Engineer: The target is a stress protein from Oscillospiraceae: MQDLLKRIIKMDEQARKIEQQAKDEKIKSEAEVEQLKEQIYNDYIVRAKDRVEKNIAVDRENAEKRYAQAKQHQQDMKQEMNRLYEQNKDSWVDEIVKRALA

The starting binder is an antibody Fv: VH: EVQLVESGGGLVQPGRSLRLSCTASGFILSIKAMSWVRQAPGKGLEWVAEIEIELPDNHTEYAESVKGRFTISRDDSKSIVYLQMNSLRTEDTALYYCTRKSIFYVPATGSHAFAMDVWGKGTTVTVSS VL: DIQMTQSPSSVSASVGDRVTITCRASQSISSKLNWYQQKPGKAPKLLIYAASNLHSGVPSRFSGSGSGTDFTLTISSLQPEDFASYFCQQDYAWPLTFGGGTKVEME

Backbone model:
Amino acid sequence: MQDLLKRIIKMDEQARKIEQQAKDEKIKSEAEVEQLKEQIYNDYIVRAKDRVEKNIAVDRENAEKRYAQAKQHQQDMKQEMNRLYEQNKDSWVDEIVKRALA
Amino acid sequence: EVQLVESGGGLVQPGRSLRLSCTASGFILSIKAMSWVRQAPGKGLEWVAEIEIELPDNHTEYAESVKGRFTISRDDSKSIVYLQMNSLRTEDTALYYCTRKSIFYVPATGSHAFAMDVWGKGTTVTVSS
Amino acid sequence: DIQMTQSPSSVSASVGDRVTITCRASQSISSKLNWYQQKPGKAPKLLIYAASNLHSGVPSRFSGSGSGTDFTLTISSLQPEDFASYFCQQDYAWPLTFGGGTKVEME
């Protein structure tokens, strides 16, 4: 709620600033200046929505990267455990057999 | 007539800085998002940086390759966009375009899209020892 | 980052040919894809926004289609002024990214 109110206040401030700039440039009649002001208000909503959508898209990509990294780490750990098993299994079997015959 | 004119390119040594300027005319800069796109000799297009209108601040985004070294800024009262390029590297050698991003209505979906509808002619930055 | 893969990297064609260029995104970008044309020594020019919408002043022989990850640009009957490089660009997520380009050249 506070973030939305702050955005609305800033949007109104920007609209007034842009209105003054347009009048200083003498590019439009008063009717055209009012149309430009309304266009700016409408475009603010479009831009705010786009920023949210892009933030979500970036956040999703970052989450997918972290998941892929965790999965690769898990696979690397599994490979290391298997290597240790293959390296030691004959020794372990020999010891088990030795103890069973004893 | 809508125009973007870049300036400030040149030959510089690695580690040095340059500031590019983009002068806008024929439209109100303060209501448009602006970007820099570069093209290395014989290569494709690479998006470099973007600056939004004031909402409430001018949000900026950067390509990873330039983040921390480049700063995009705007002076809407002068209708100028800047790209401050620090710690330049040989791989920054390119033709730098200033671009305008505009909102377009999409009738089929009732939604809006953004596209770079106006481009300058570019300014060349060469980083060489 | 969203990678944009264009194919082919170049195509040789004659005036009057139908030319199709493809662009594939590494993840869904909805319909947030733009197409640009760049002639040698010139700045890029917007052709198509939101996958299929022709920018003002772009000839109707250009068309775009696709959504999600797979997109195409089609020139229905190639004209002499269409020999150029073509780039797709996604506007779905930062960083914004371009495809590697497709050079359309005279056979």

How does it sit?

Analyst: All structures and binding outcomes here are computational estimates, not measurements. Numbering is sequential along each chain; HC and LC mark the antibody's heavy and light chains, and unmarked residues are the target's.

The antibody lies along a charged helix. HC I103, HC H112 and HC F114 gather around V46, while HC E52 pairs with R47. LC K32 forms salt bridges with D50 and E53, LC D91 pairs with K54, and LC W94 rests against R51 and K54.

Engineer: With that as the reference, what does HC H112Y + LC L96D do?

Analyst: Predicted binding is reduced. In the reference, HC H112 rests on V46 and LC L96 grazes K54. The variant cannot be placed reliably, so contacts cannot explain the decline.

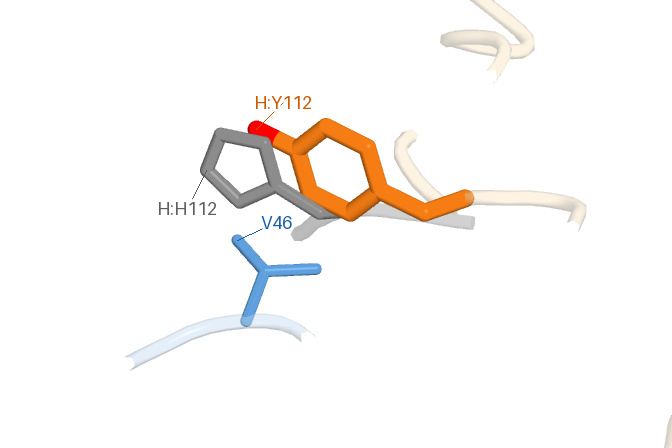
HC H112Y near V46, with the old side chain gray, the new one orange and the target blue. The close-ups each come from a single predicted structure, whose polar contacts are dashed; a bond that most other predictions lack is treated as absent in the text.

Engineer: What about HC F27I + HC P56M?

Analyst: Computed binding goes up, making this the reference. Proline at HC 56 has no stable contact, whereas methionine lies against Y44, R47, A48 and R51, with a backbone hydrogen bond to R51. Its flexible, nonpolar chain plausibly suits the ring and arginine stems. HC 27 stays unengaged, though an indirect contribution is possible.

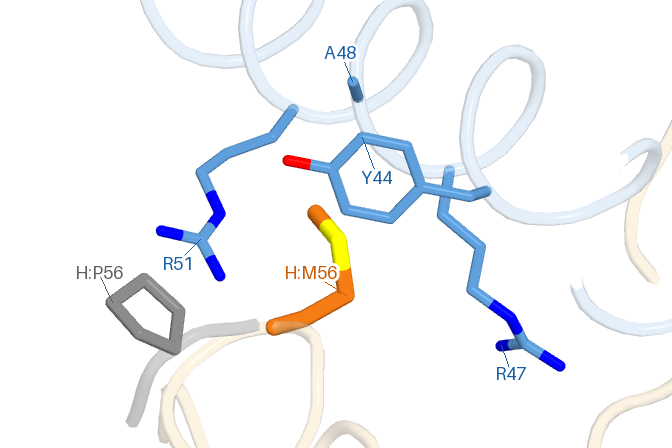
HC P56M beside Y44, R47, A48 and R51, with the old binder overlaid on the new pose.

Engineer: And HC A33R + HC E54D?

Analyst: That comes out behind in the prediction. HC R33 gains a salt bridge to D50 but approaches the positive R51 and K54. HC D54 pairs with R47 and R51, while HC I53 and HC M56 lose their packing against R47. Repulsion and lost packing may outweigh the new bridges.

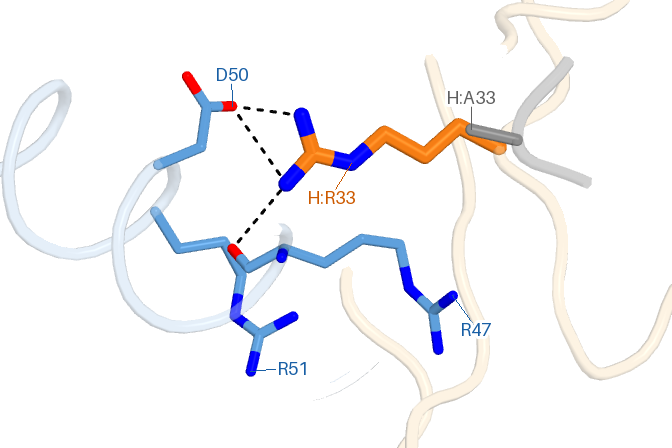
HC A33R beside R47, D50 and R51.

Engineer: How does HC E52D + HC E54D fare?

Analyst: It is expected to hurt. HC 52 keeps its bridge to R47 and both aspartates reach R51, but HC I53 leaves R47 and HC M56 leaves Y44 and R47. Again, charge pairs seem a poor trade for packing.

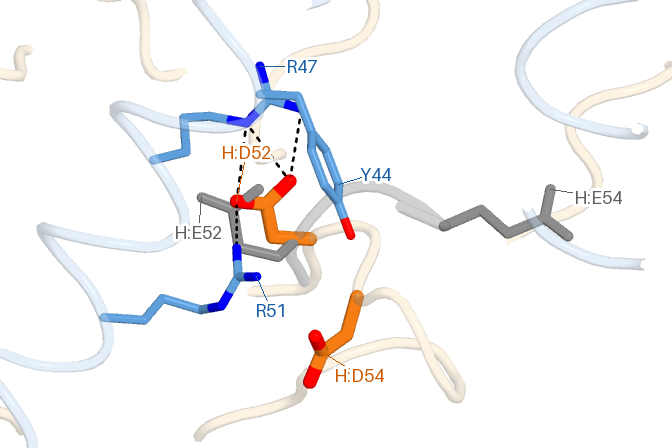
HC E52D + HC E54D near Y44, R47 and R51, with the old binder overlaid.

Engineer: What happens with HC K32Y + HC H112F?

Analyst: Predicted binding is essentially unchanged, so the reference stands. HC 32 still only brushes R47, and phenylalanine covers V46 as histidine does. New contacts from HC I28 to I18 and HC S30 to Q14 bring no clear benefit.

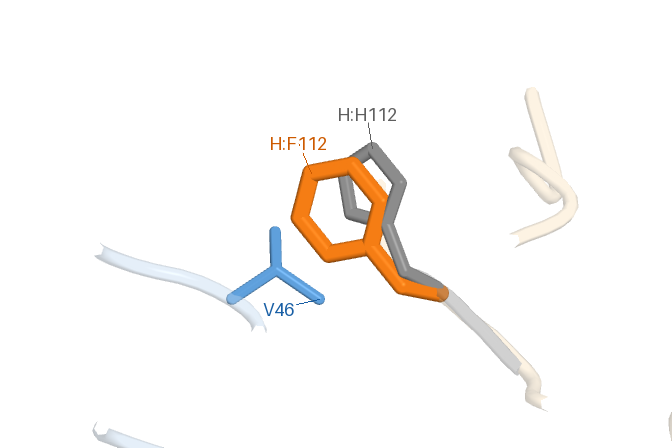
HC H112F against V46, with the old binder overlaid.

Engineer: And HC K32Y + HC A33R + HC E54D?

Analyst: Predicted binding is improved, and all three carry forward. HC R33 bridges to D50. HC D54, replacing an unengaged glutamate, now pairs with K10 and K17 on another helix, where HC D76 also reaches K17 and HC I28 meets I18. Without HC K32Y the other two are unfavorable, so it matters in this combination. The tyrosine hardly touches the target, suggesting an indirect effect on loop shape or charge.

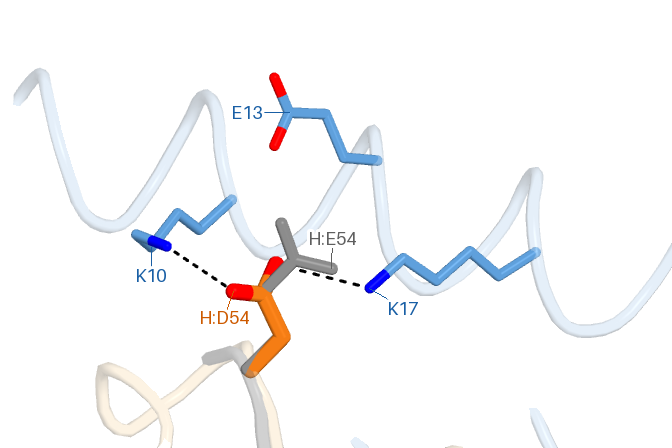
HC E54D near K10, E13 and K17, with the old binder overlaid.

Engineer: What does HC I103M + LC S30K give?

Analyst: It comes out ahead in the prediction and becomes the reference. Methionine touches D43, V46 and R47 just as isoleucine does, but being unbranched it may fit better. LC 30 has no stable contact either way, while nearby LC K32 regains the D50 bridge it has in the starting design.

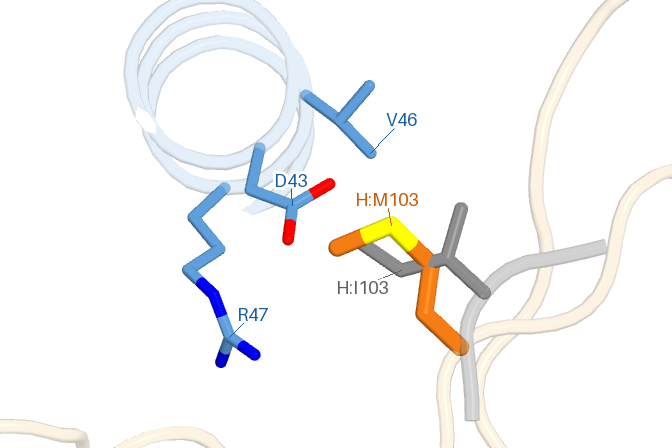
HC I103M against D43, V46 and R47.

Engineer: How about HC M103I + LC A93G?

Analyst: Computed binding goes down. HC 103 keeps its partners, LC 93 loses a glancing touch on V58, and HC S30 loses backbone hydrogen bonds to Q14 and Q21. This fits a preference for methionine, although glycine could also loosen its loop.

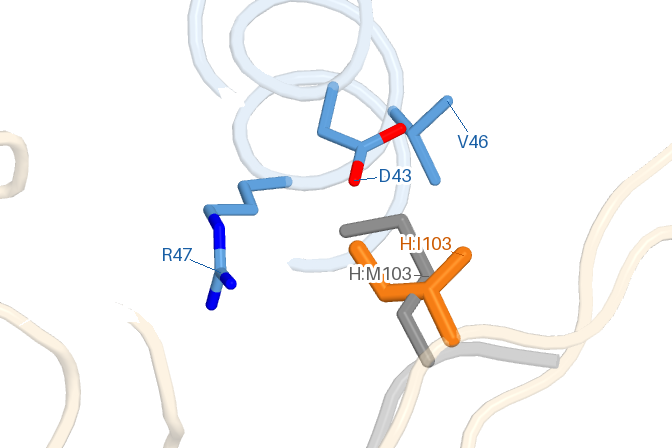
HC M103I against D43, V46 and R47.

Engineer: And HC M56Q + HC M103I?

Analyst: That is far less likely to bind, by the model. Glutamine hydrogen-bonds to the Y44 backbone but gives up methionine's contacts with A48 and R51. The previous trial shares HC M103I and drops less, suggesting that HC 56 prefers a nonpolar side chain.

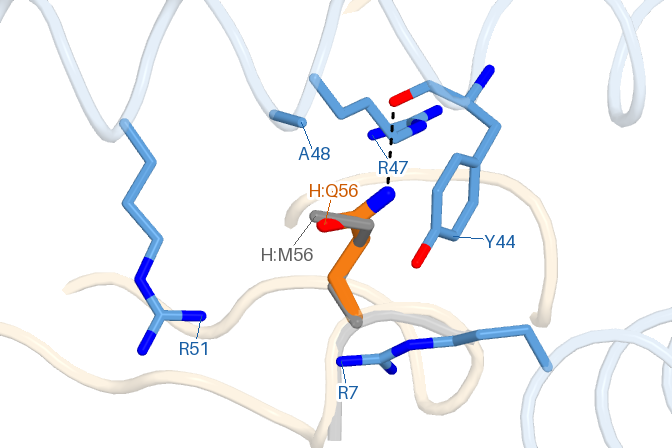
HC M56Q among R7, Y44, R47, A48 and R51.

Engineer: What about HC S30Y + HC R33W + LC D91I?

Analyst: Predicted binding is sharply reduced. The mutations replace a serine bonded to Q14 and Q21 and remove the charges pairing with D50 and K54. Bulky, uncharged residues may suit these polar sites poorly, but no dependable pose emerges to show it.

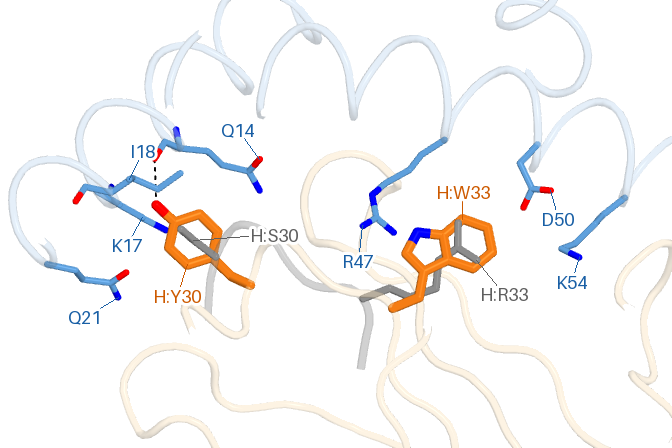
HC S30Y + HC R33W near Q14, K17, Q21, R47, D50 and K54.

Engineer: How does HC G26T + HC I27F + HC D54K do?

Analyst: It falls far behind in the prediction. All three positions disengage, losing the HC G26 backbone bond to E25 and the HC D54 bridges, and HC I28 loses its packing too. Lysine at HC 54 is probably repelled by K10 and K17.

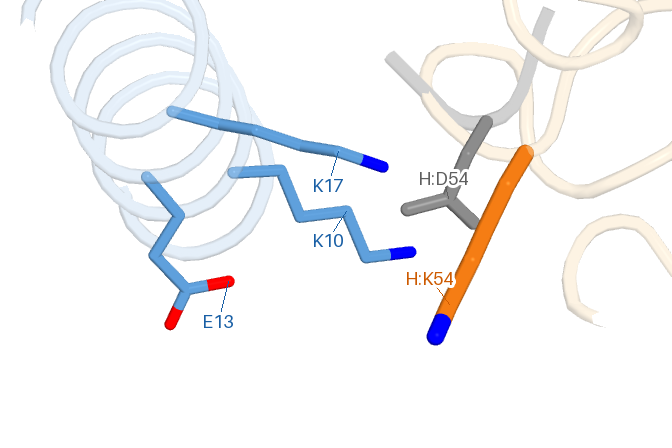
HC D54K near K10, E13 and K17.

Engineer: And HC I31F + HC D54E?

Analyst: Computed binding drops steeply. Phenylalanine keeps the I18 contact and adds Q14, but glutamate holds K17 without K10, and HC I28 comes off I18 and A22. Either larger side chain might displace the loops.

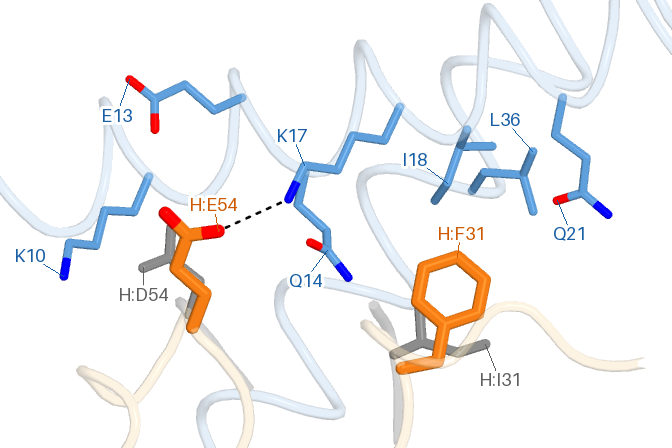
HC I31F + HC D54E near K10, E13, Q14, K17 and I18.

Engineer: What comes of HC G26R + HC I31L?

Analyst: The prediction is about level, and neither is kept. Arginine retains the E25 bond and adds contacts with the K26 backbone and I27; leucine retains I18 and adds L36. These extra contacts bring no evident gain.

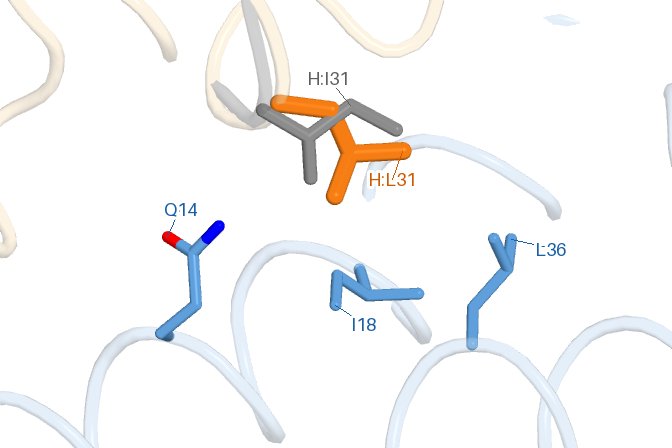
HC I31L beside Q14, I18 and L36.

Engineer: What about HC I28S + HC D54E?

Analyst: The pair is expected to hurt badly. Serine loses isoleucine's packing on I18, Q21 and A22, presumably being too small and polar, and glutamate holds neither K10 nor K17. Both trials containing HC D54E fall far behind, hinting that length matters alongside charge, though neither isolates it.

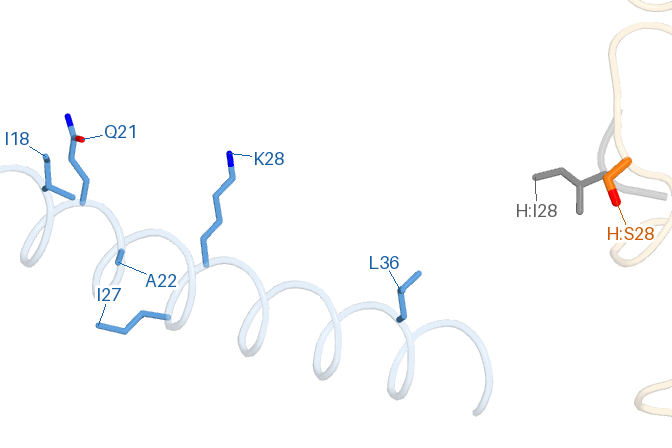
HC I28S near I18, Q21, A22, I27, K28 and L36.

Engineer: And HC L29Y + HC R33H?

Analyst: By the model, binding is much less likely. Histidine hydrogen-bonds to R47 but lacks arginine's bridge to D50, and tyrosine loses leucine's faint touch on Q21. Backbone bonds to E25 and Q14 also disappear, suggesting that the first HC loop shifts.

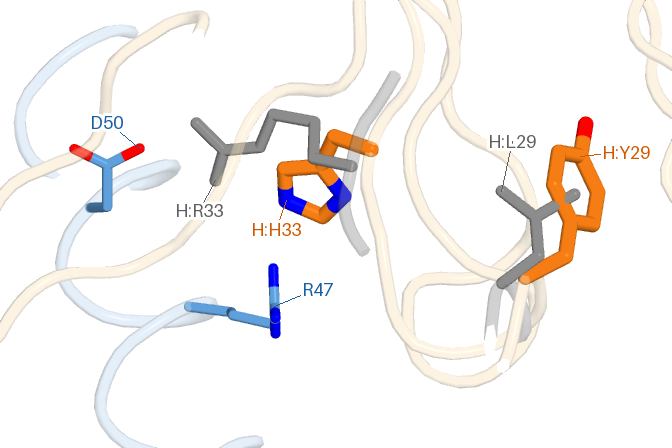
HC L29Y + HC R33H with R47 and D50.

Engineer: Which design is best overall?

Analyst: The reference carrying HC F27I + HC K32Y + HC A33R + HC E54D + HC P56M + HC I103M + LC S30K. Its predicted binding is greatly improved over the start, with a confidently modelled interface: VH: EVQLVESGGGLVQPGRSLRLSCTASGIILSIYRMSWVRQAPGKGLEWVAEIEIDLMDNHTEYAESVKGRFTISRDDSKSIVYLQMNSLRTEDTALYYCTRKSMFYVPATGSHAFAMDVWGKGTTVTVSS VL: DIQMTQSPSSVSASVGDRVTITCRASQSIKSKLNWYQQKPGKAPKLLIYAASNLHSGVPSRFSGSGSGTDFTLTISSLQPEDFASYFCQQDYAWPLTFGGGTKVEME

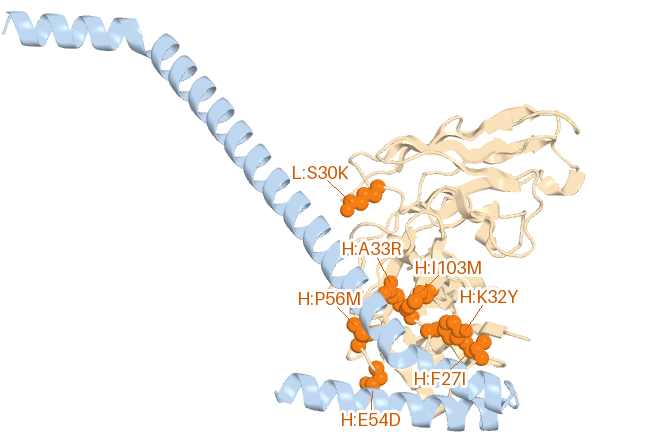
The final complex, with the target pale blue, the binder pale orange and mutated side chains as orange spheres.

Engineer: So what does this target want?

Analyst: The predictions favor engaging two helices, though the evidence comes from combined mutations. Along D43 to E61, they favor methionines at HC 56 and HC 103, supported by aromatic packing from HC F114 and LC W94. Charges are matched by HC R33 and LC K32 at D50, HC E52 at R47, and LC D91 at K54.

Along K6 to E25, they favor hydrophobic HC I28, small polar HC S30, an aliphatic residue at HC 31, and aspartates at HC 54, HC 57 and HC 76 facing the basic residues. HC R33 and HC D54 are favored together with HC Y32.

They disfavor variants that lengthen HC D54 or reverse its charge, put polar residues at HC 28 or HC 56, remove HC R33, or gain salt bridges at the cost of packing around R47.